# Side-chain preferences at an antibody interface with a DUF6894 protein

The starting design is an antibody Fv modelled against a DUF6894 domain-containing protein from Alphaproteobacteria, where it lies across a helix and the neighbouring strand and loops.

Target sequence: MPRFFFDIDDGLRFTFDDDGQALPDRAAARNMAISVLPPLARDVLPDGDRHAVSVVIRNEEGEAIFRAVLELVAEWLD

Starting design: VH: QVQLVQSGAEVKKPGASVKVSCKAFGYTLNNSVVHWVRQAPGQGLEWVGWILFIIGVKDYAQKFQGRVTMTRDTSISTAYMELSRLRSDDTAVYYCARADLYNGFRYIWGQGTMVTVSS VL: DIQMTQSPSSVSASVGDRVTIACRASESVSYRLNWYQQRPGKAPQLLIYAISNLESGVPSRFSGSGSGTDFTLTINSLQPEDFATYYCQQGSWSPLTFGGGTKLEIK

In silico complex, binder last:
Amino acid sequence: MPRFFFDIDDGLRFTFDDDGQALPDRAAARNMAISVLPPLARDVLPDGDRHAVSVVIRNEEGEAIFRAVLELVAEWLD
Amino acid sequence: QVQLVQSGAEVKKPGASVKVSCKAFGYTLNNSVVHWVRQAPGQGLEWVGWILFIIGVKDYAQKFQGRVTMTRDTSISTAYMELSRLRSDDTAVYYCARADLYNGFRYIWGQGTMVTVSS
Amino acid sequence: DIQMTQSPSSVSASVGDRVTIACRASESVSYRLNWYQQRPGKAPQLLIYAISNLESGVPSRFSGSGSGTDFTLTINSLQPEDFATYYCQQGSWSPLTFGGGTKLEIK
Repeated sequence: MPRFFFDIDDGLRFTFDDDGQALPDRAAARNMAISVLPPLARDVLPDGDRHAVSVVIRNEEGEAIFRAVLELVAEWLD
Repeated sequence: QVQLVQSGAEVKKPGASVKVSCKAFGYTLNNSVVHWVRQAPGQGLEWVGWILFIIGVKDYAQKFQGRVTMTRDTSISTAYMELSRLRSDDTAVYYCARADLYNGFRYIWGQGTMVTVSS
Repeated sequence: DIQMTQSPSSVSASVGDRVTIACRASESVSYRLNWYQQRPGKAPQLLIYAISNLESGVPSRFSGSGSGTDFTLTINSLQPEDFATYYCQQGSWSPLTFGGGTKLEIK
């Protein structure tokens, strides 16, 4: 099975995934990247009125192939 | 109902390694960042690192880089922290912690694991 | 990494006194600032989360306040069970950082 690497950026700290995960295909990797965003958000947000966390998938060649972002934006409307 | 249960106390000699486990009961760790924190006798609390349970991405405090390894077994909802080349100043209670599912500002802590390093 | 400086490192006080413990962050902290109480020989227990919210079962004599880099824990009318060590903690995804602790001793 191909190996995929999940790099994480919460705007304050970047985490490079050295180990990676063996997954059947890109669709499985995509679903996993999206699934890690809620626990990250629980630990990072809220942090001010605008803050984002992102996950980037790298393939075995080191190429970024997918990005998922979860962003909190808050504002007063008066 | 959610509990984090850690492995029992350990006595080790300098130069050895120790592996502490942290098992979740009530629900899975799959949606969790698991932190490890230690406290030496009479000292304060010191963060060791974290692991994102579902994919195993991890980061360590600089002080522990090269000596600590964090892993997990998703099939048994268990996180592990292994510390190598132990020294006497690694004697501490080691805790695992995670954010609560419904209130992410709160952390749920394991009971702690005493690791004693002596000759 | 954000560093947490806690003061004083120890304080002697009598039952009935009011005590204030300070925690200063090296950078601005939003809402993720917690306080823990640790009694001798026991694990730390959550006291206050998100700056000012009392954990379930914590008496109303405890209060937290602050913003930015400056935070305080106040104990009004100390009771015998309040003599313990107190830690502030900030953190999110990474890292969790703690103050050095404040030991509250009976006078």

All structures and binding outcomes here are computed predictions, not measurements. Numbering is sequential along each chain; binder residues are marked VH or VL, and unmarked residues belong to the target.

In CDR-H2, VH Leu52, VH Ile54, VH Ile55 and VH Val57 cover a hydrophobic patch that includes target Phe6, Ile8, Met32 and Val36. Beside it, VH Lys58 and VH Asp59 form salt bridges with Asp19 and Arg13, respectively. VL Trp93 rests against Ile8, Asp10, Leu40 and Val44, and both chains reach Asp43.

## 1. VH Asp59Asn

The variant changing VH aspartate 59 to asparagine is predicted to be affinity-lowering. The aspartate pairs with target Arg13, a salt bridge that a neutral amide cannot make. The variant cannot be placed reliably on the target, so this explanation is an inference. The starting design remains the reference, the best design so far.

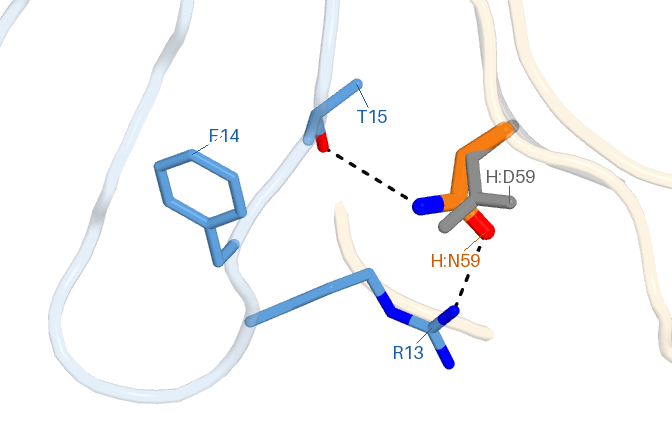
VH aspartate 59 (gray) to asparagine (orange), with target Arg13, Phe14 and Thr15 in blue. In every panel, a dashed line is a polar contact in that particular model; only those that persist from model to model count as bonds in the text.

## 2. VH Val33Leu

Mutating VH valine 33 to leucine gives predicted binding that is probably indistinguishable from the reference. Both side chains lie against Asp43, so the extra carbon seems to add little, although VL Ser30 gains packing with Asp47. Valine is retained.

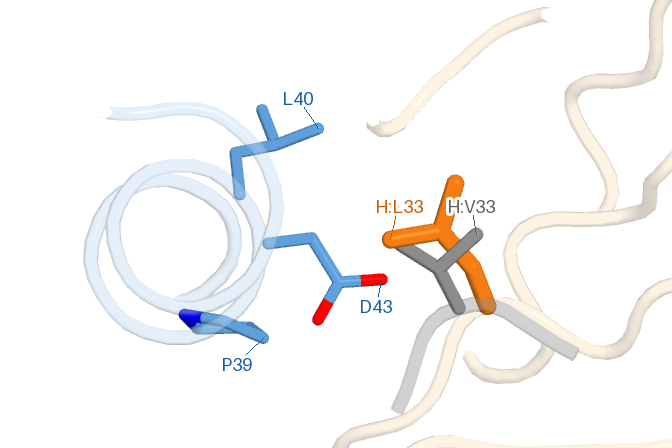
VH valine 33 to leucine, with target Pro39, Leu40 and Asp43.

## 3. VH Gly104Leu and VL Arg32Lys

For VH glycine 104 to leucine together with VL arginine 32 to lysine, the computed verdict is beneficial. The glycine only grazes Arg42, whereas leucine supplies a side chain that sits against Asp43. The lysine keeps arginine's hydrogen bond to the Asp43 backbone, adding packing there and a salt bridge with Asp47.

The pose also shifts. VH Val57 reaches Phe6, VH Arg72 bonds to Gln21 and VH Leu101 meets Pro39, while CDR-H1 loses contacts with Arg42 and Asp43. Neither mutation can be credited alone, and both enter the new reference.

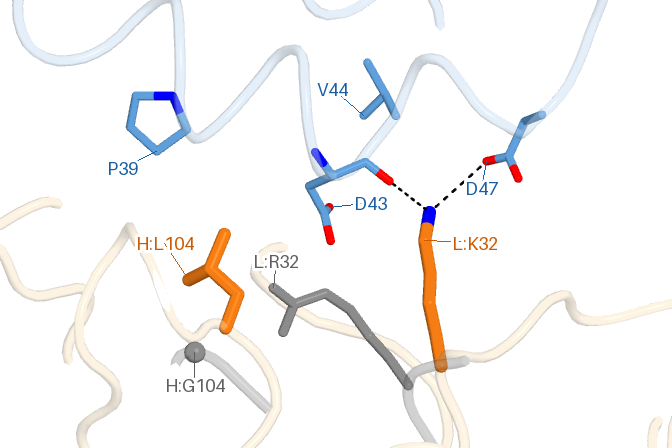
VH glycine 104 to leucine and VL arginine 32 to lysine near target Pro39, Asp43, Val44 and Asp47, with the old binder superposed on the new pose.

## 4. VH Tyr102Arg

Changing VH tyrosine 102 to arginine is expected to leave a far weaker binder. The tyrosine lies against Pro39 and makes a backbone hydrogen bond to Arg42. No dependable pose emerges for the variant, but losing an aromatic ring against proline and adding positive charge near Arg42 are both plausible costs.

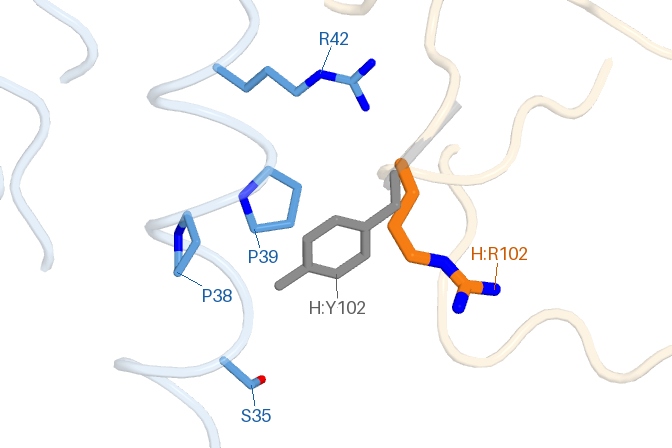
VH tyrosine 102 to arginine, with target Ser35, Pro38, Pro39 and Arg42.

## 5. VH Asp59Asn in the shifted pose

Predicted affinity after mutating VH aspartate 59 to asparagine stands below that of the current reference. The Arg13 salt bridge disappears and the amide merely brushes Thr15. New packing of VL Pro95 against Arg13 does not compensate, which suggests that the negative charge matters.

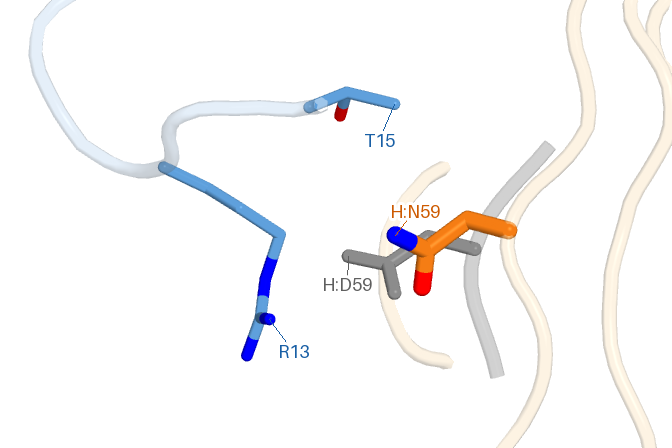
VH aspartate 59 to asparagine, with target Arg13 and Thr15.

## 6. VH Ile55Leu

The variant changing VH isoleucine 55 to leucine is predicted to be strongly affinity-enhancing. Both isomers contact Phe6, Met32 and Val36 and make a backbone hydrogen bond to Gln21, while VL Trp93 loses packing with Asp43, so the contacts do not explain the gain. Moving the branch one carbon outward may fit the patch better. This variant becomes the reference.

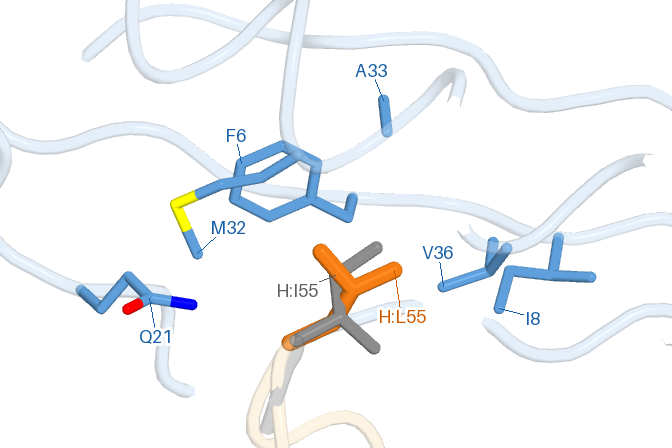
VH isoleucine 55 to leucine, with target Phe6, Gln21, Met32 and Val36.

## 7. VL Ser92Asp

Mutating VL serine 92 to aspartate is flagged in the modelling as probably far looser than the reference. Serine hydrogen-bonds to Asp43; aspartate instead gains a salt bridge with Arg50 but sits close to the like charge of Asp10. Repulsion may contribute, as may the lost contacts of VH Ile54 with Gln21 and VH Val57 with Ile8.

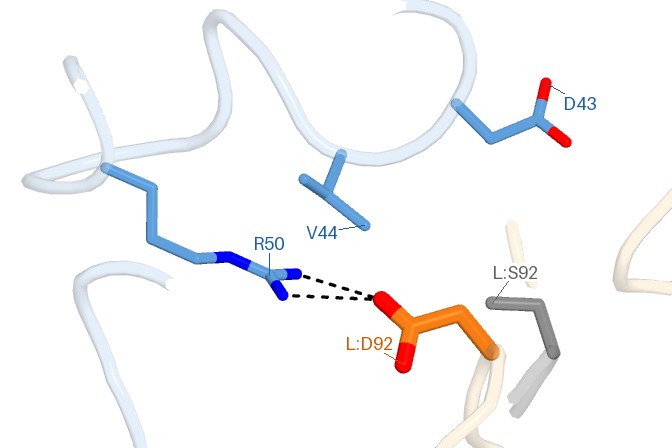
VL serine 92 to aspartate, with target Asp43, Val44 and Arg50.

## 8. VL Lys32Arg

For returning VL lysine 32 to arginine, the computed verdict is inconsequential. In the current reference, lysine packs against Asp43, pairs with its charge and bonds to its backbone; arginine keeps the packing and the salt bridge. Either cation seems to serve, pointing indirectly to VH Leu104 as the likelier source of the gain in variant 3. Lysine stays.

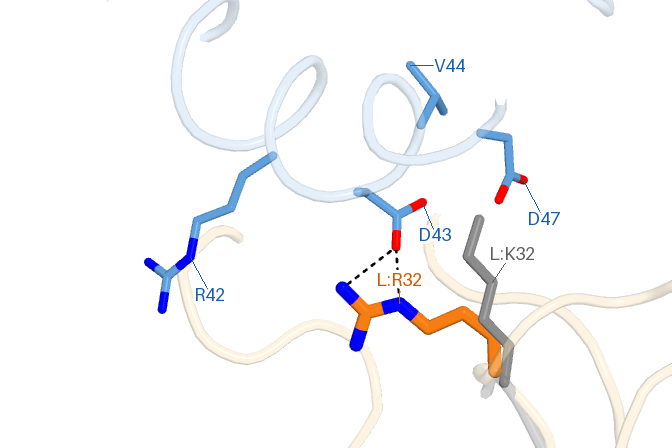
VL lysine 32 to arginine, with target Arg42, Asp43, Val44 and Asp47.

## 9. VH Leu104His

Switching VH leucine 104 to histidine is expected to yield a weaker binder. Both residues contact Asp43, but the flat, polar ring may fit less well. The cost could also be indirect, since VL Trp93 gains packing with Asp43 while losing its hydrogen bond to Asp10.

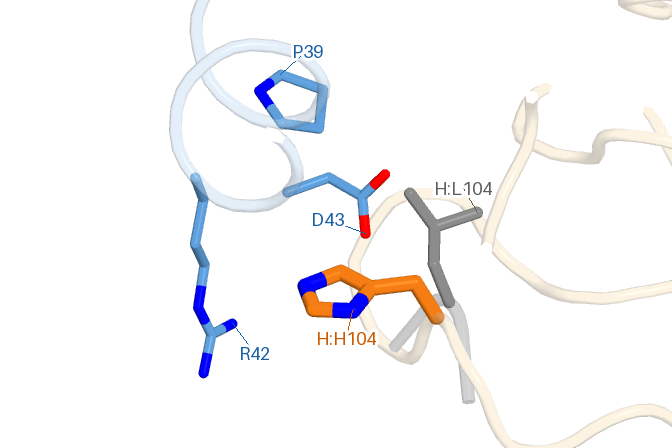
VH leucine 104 to histidine, with target Pro39, Arg42 and Asp43.

## 10. VH Tyr102Ile

Modelled affinity after mutating VH tyrosine 102 to isoleucine falls far below that of the reference. Isoleucine makes a backbone hydrogen bond to Arg42 but lacks tyrosine's packing against Pro39, and VL Trp93 loses its bond to Asp10. With charged and aliphatic replacements both faring poorly, the aromatic side chain itself appears important.

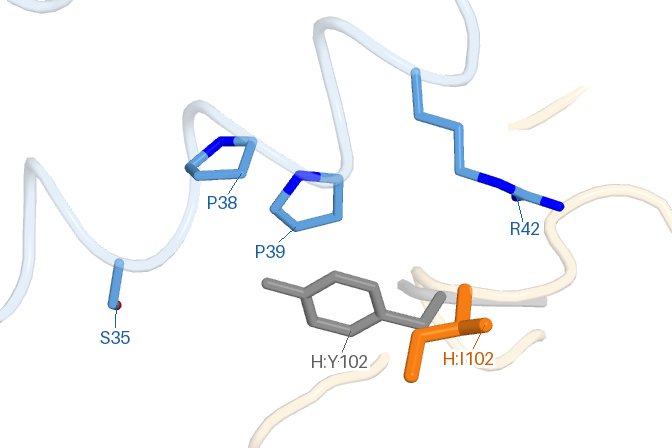
VH tyrosine 102 to isoleucine, with target Ser35, Pro38, Pro39 and Arg42.

## 11. VH Val57Lys and VL Ser94Gln

The variant combining VH valine 57 to lysine with VL serine 94 to glutamine is predicted to be sharply affinity-lowering. The valine nestles among Phe6, Ile8, Thr15 and Asp17, whereas the serine scarcely reaches Arg13. Burying a charge at the hydrophobic patch is the likelier problem, but the variant has no reliable pose and the mutations are not tested separately.

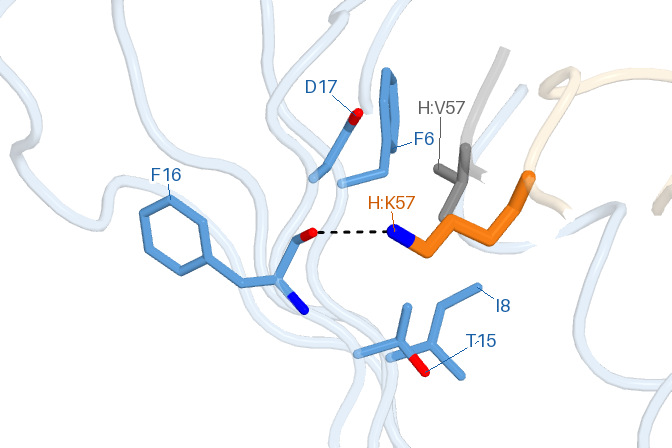
VH valine 57 to lysine, with target Phe6, Ile8, Thr15 and Asp17.

## 12. VL Ser92Phe

Mutating VL serine 92 to phenylalanine gives a complex predicted to be far looser than the reference. The hydrogen bond to Asp43 gives way to a glancing contact, and VL Trp93 loses packing with Asp10, although VH Tyr102 gains a bond to the Ser35 backbone. Together with the aspartate result, this suggests a site suited to a small, neutral, polar residue.

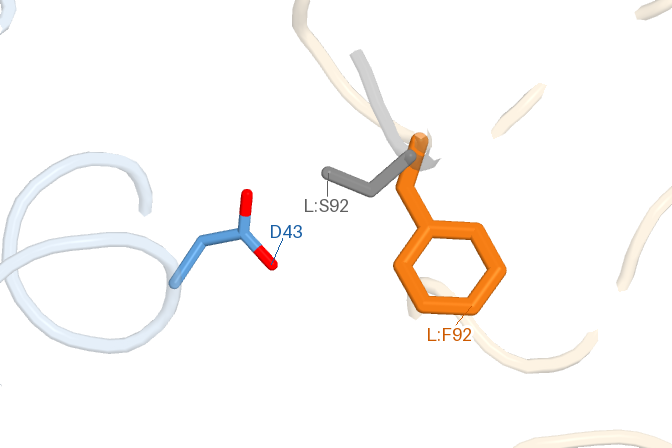
VL serine 92 to phenylalanine, with target Asp43.

## 13. VL Lys32Tyr

For VL lysine 32 to tyrosine, the computed verdict is severely detrimental. Tyrosine still lies against Asp43 but makes neither the salt bridge nor the bond to its backbone, and VL Trp93 loses its hydrogen bond to Asp10. Because arginine is tolerated without that backbone bond, positive charge is probably the key property.

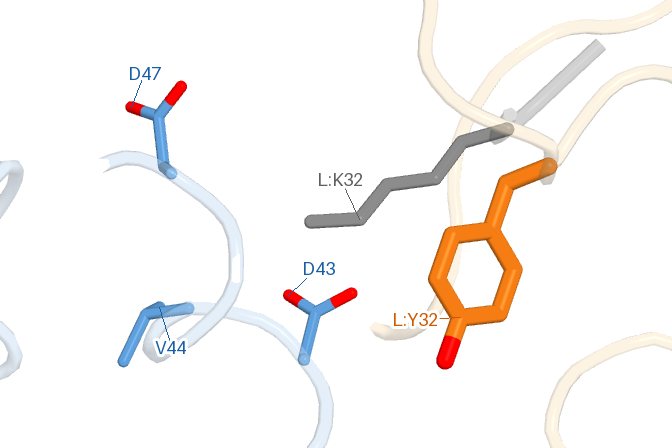
VL lysine 32 to tyrosine, with target Asp43, Val44 and Asp47.

## 14. VL Pro95Leu

Changing VL proline 95 to leucine is expected to produce a stronger binder. Both residues only skim Arg13, so direct contact does not account for the result. Nearby, VL Trp93 gains packing and a backbone hydrogen bond with Asp43, while VL Ser92 loses its bond to that residue. Removing proline's backbone constraint may let CDR-L3 settle differently. The mutation joins the reference.

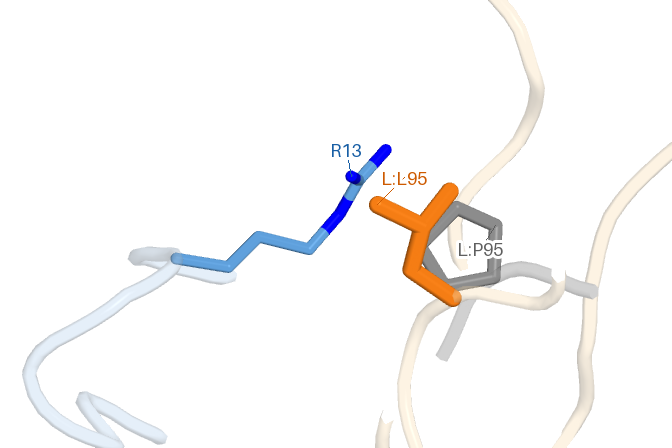
VL proline 95 to leucine, with target Arg13.

## 15. VH Leu55Tyr and VH Val57Phe

After mutating VH leucine 55 to tyrosine and VH valine 57 to phenylalanine, predicted affinity stands far below that of the reference. The tyrosine loses Phe6 and hydrogen-bonds to Ser35, while the phenylalanine keeps Phe6 and Ile8 but trades Thr15 and Asp17 for Met32 and Val36. Other VH residues gain contacts with Arg13 and Thr15, so added contacts need not mean a better design. The rings may crowd the patch, though neither can be blamed individually.

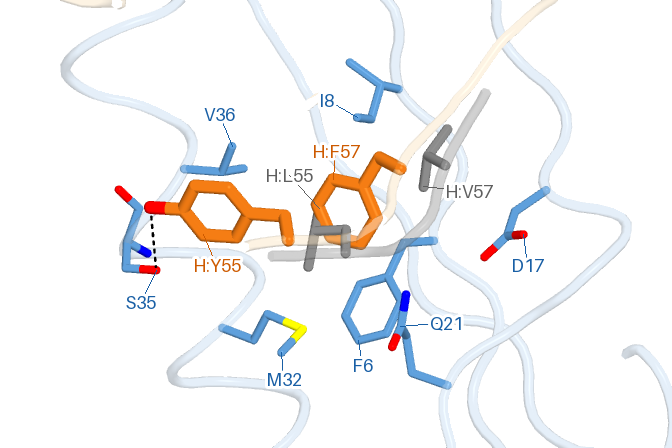
VH leucine 55 to tyrosine and VH valine 57 to phenylalanine, with target Phe6, Ile8, Met32, Ser35 and Val36.

## The resulting design and the target's preferences

The best design is variant 14, which carries VH Leu55, VH Leu104, VL Lys32 and VL Leu95 and is predicted, with a confidently modelled interface, to bind far better than the start.

Final design: VH: QVQLVQSGAEVKKPGASVKVSCKAFGYTLNNSVVHWVRQAPGQGLEWVGWILFILGVKDYAQKFQGRVTMTRDTSISTAYMELSRLRSDDTAVYYCARADLYNLFRYIWGQGTMVTVSS VL: DIQMTQSPSSVSASVGDRVTIACRASESVSYKLNWYQQRPGKAPQLLIYAISNLESGVPSRFSGSGSGTDFTLTINSLQPEDFATYYCQQGSWSLLTFGGGTKLEIK

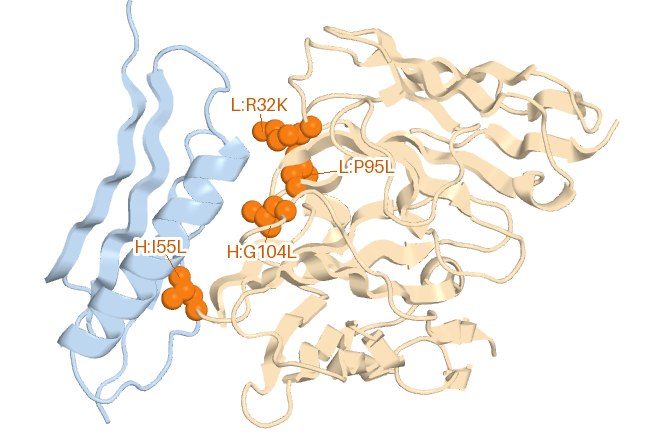
The final complex, with the target pale blue, the binder pale orange and side chains that differ from the start as orange spheres.

The predictions favor moderately sized aliphatic residues over target Phe6, Ile8, Met32 and Val36, namely VH Leu55 and VH Val57. Along the helix, they favor aromatic VH Tyr102 against Pro39, with VH Leu104 and either lysine or arginine at VL position 32 against Asp43. VH Asp59 supplies a negative partner for Arg13. VL Trp93, never itself varied, spans Ile8, Asp10, Leu40 and Asp43, and its loop fares best with small, polar VL Ser92 and with VL Leu95 in place of proline.

The predictions disfavor removing the charge at VH position 59 or VL position 32, losing the ring at VH position 102, placing histidine at VH position 104, and adding bulk or negative charge at VL position 92. On the less direct evidence of paired mutations, they also disfavor lysine or large rings at the hydrophobic patch.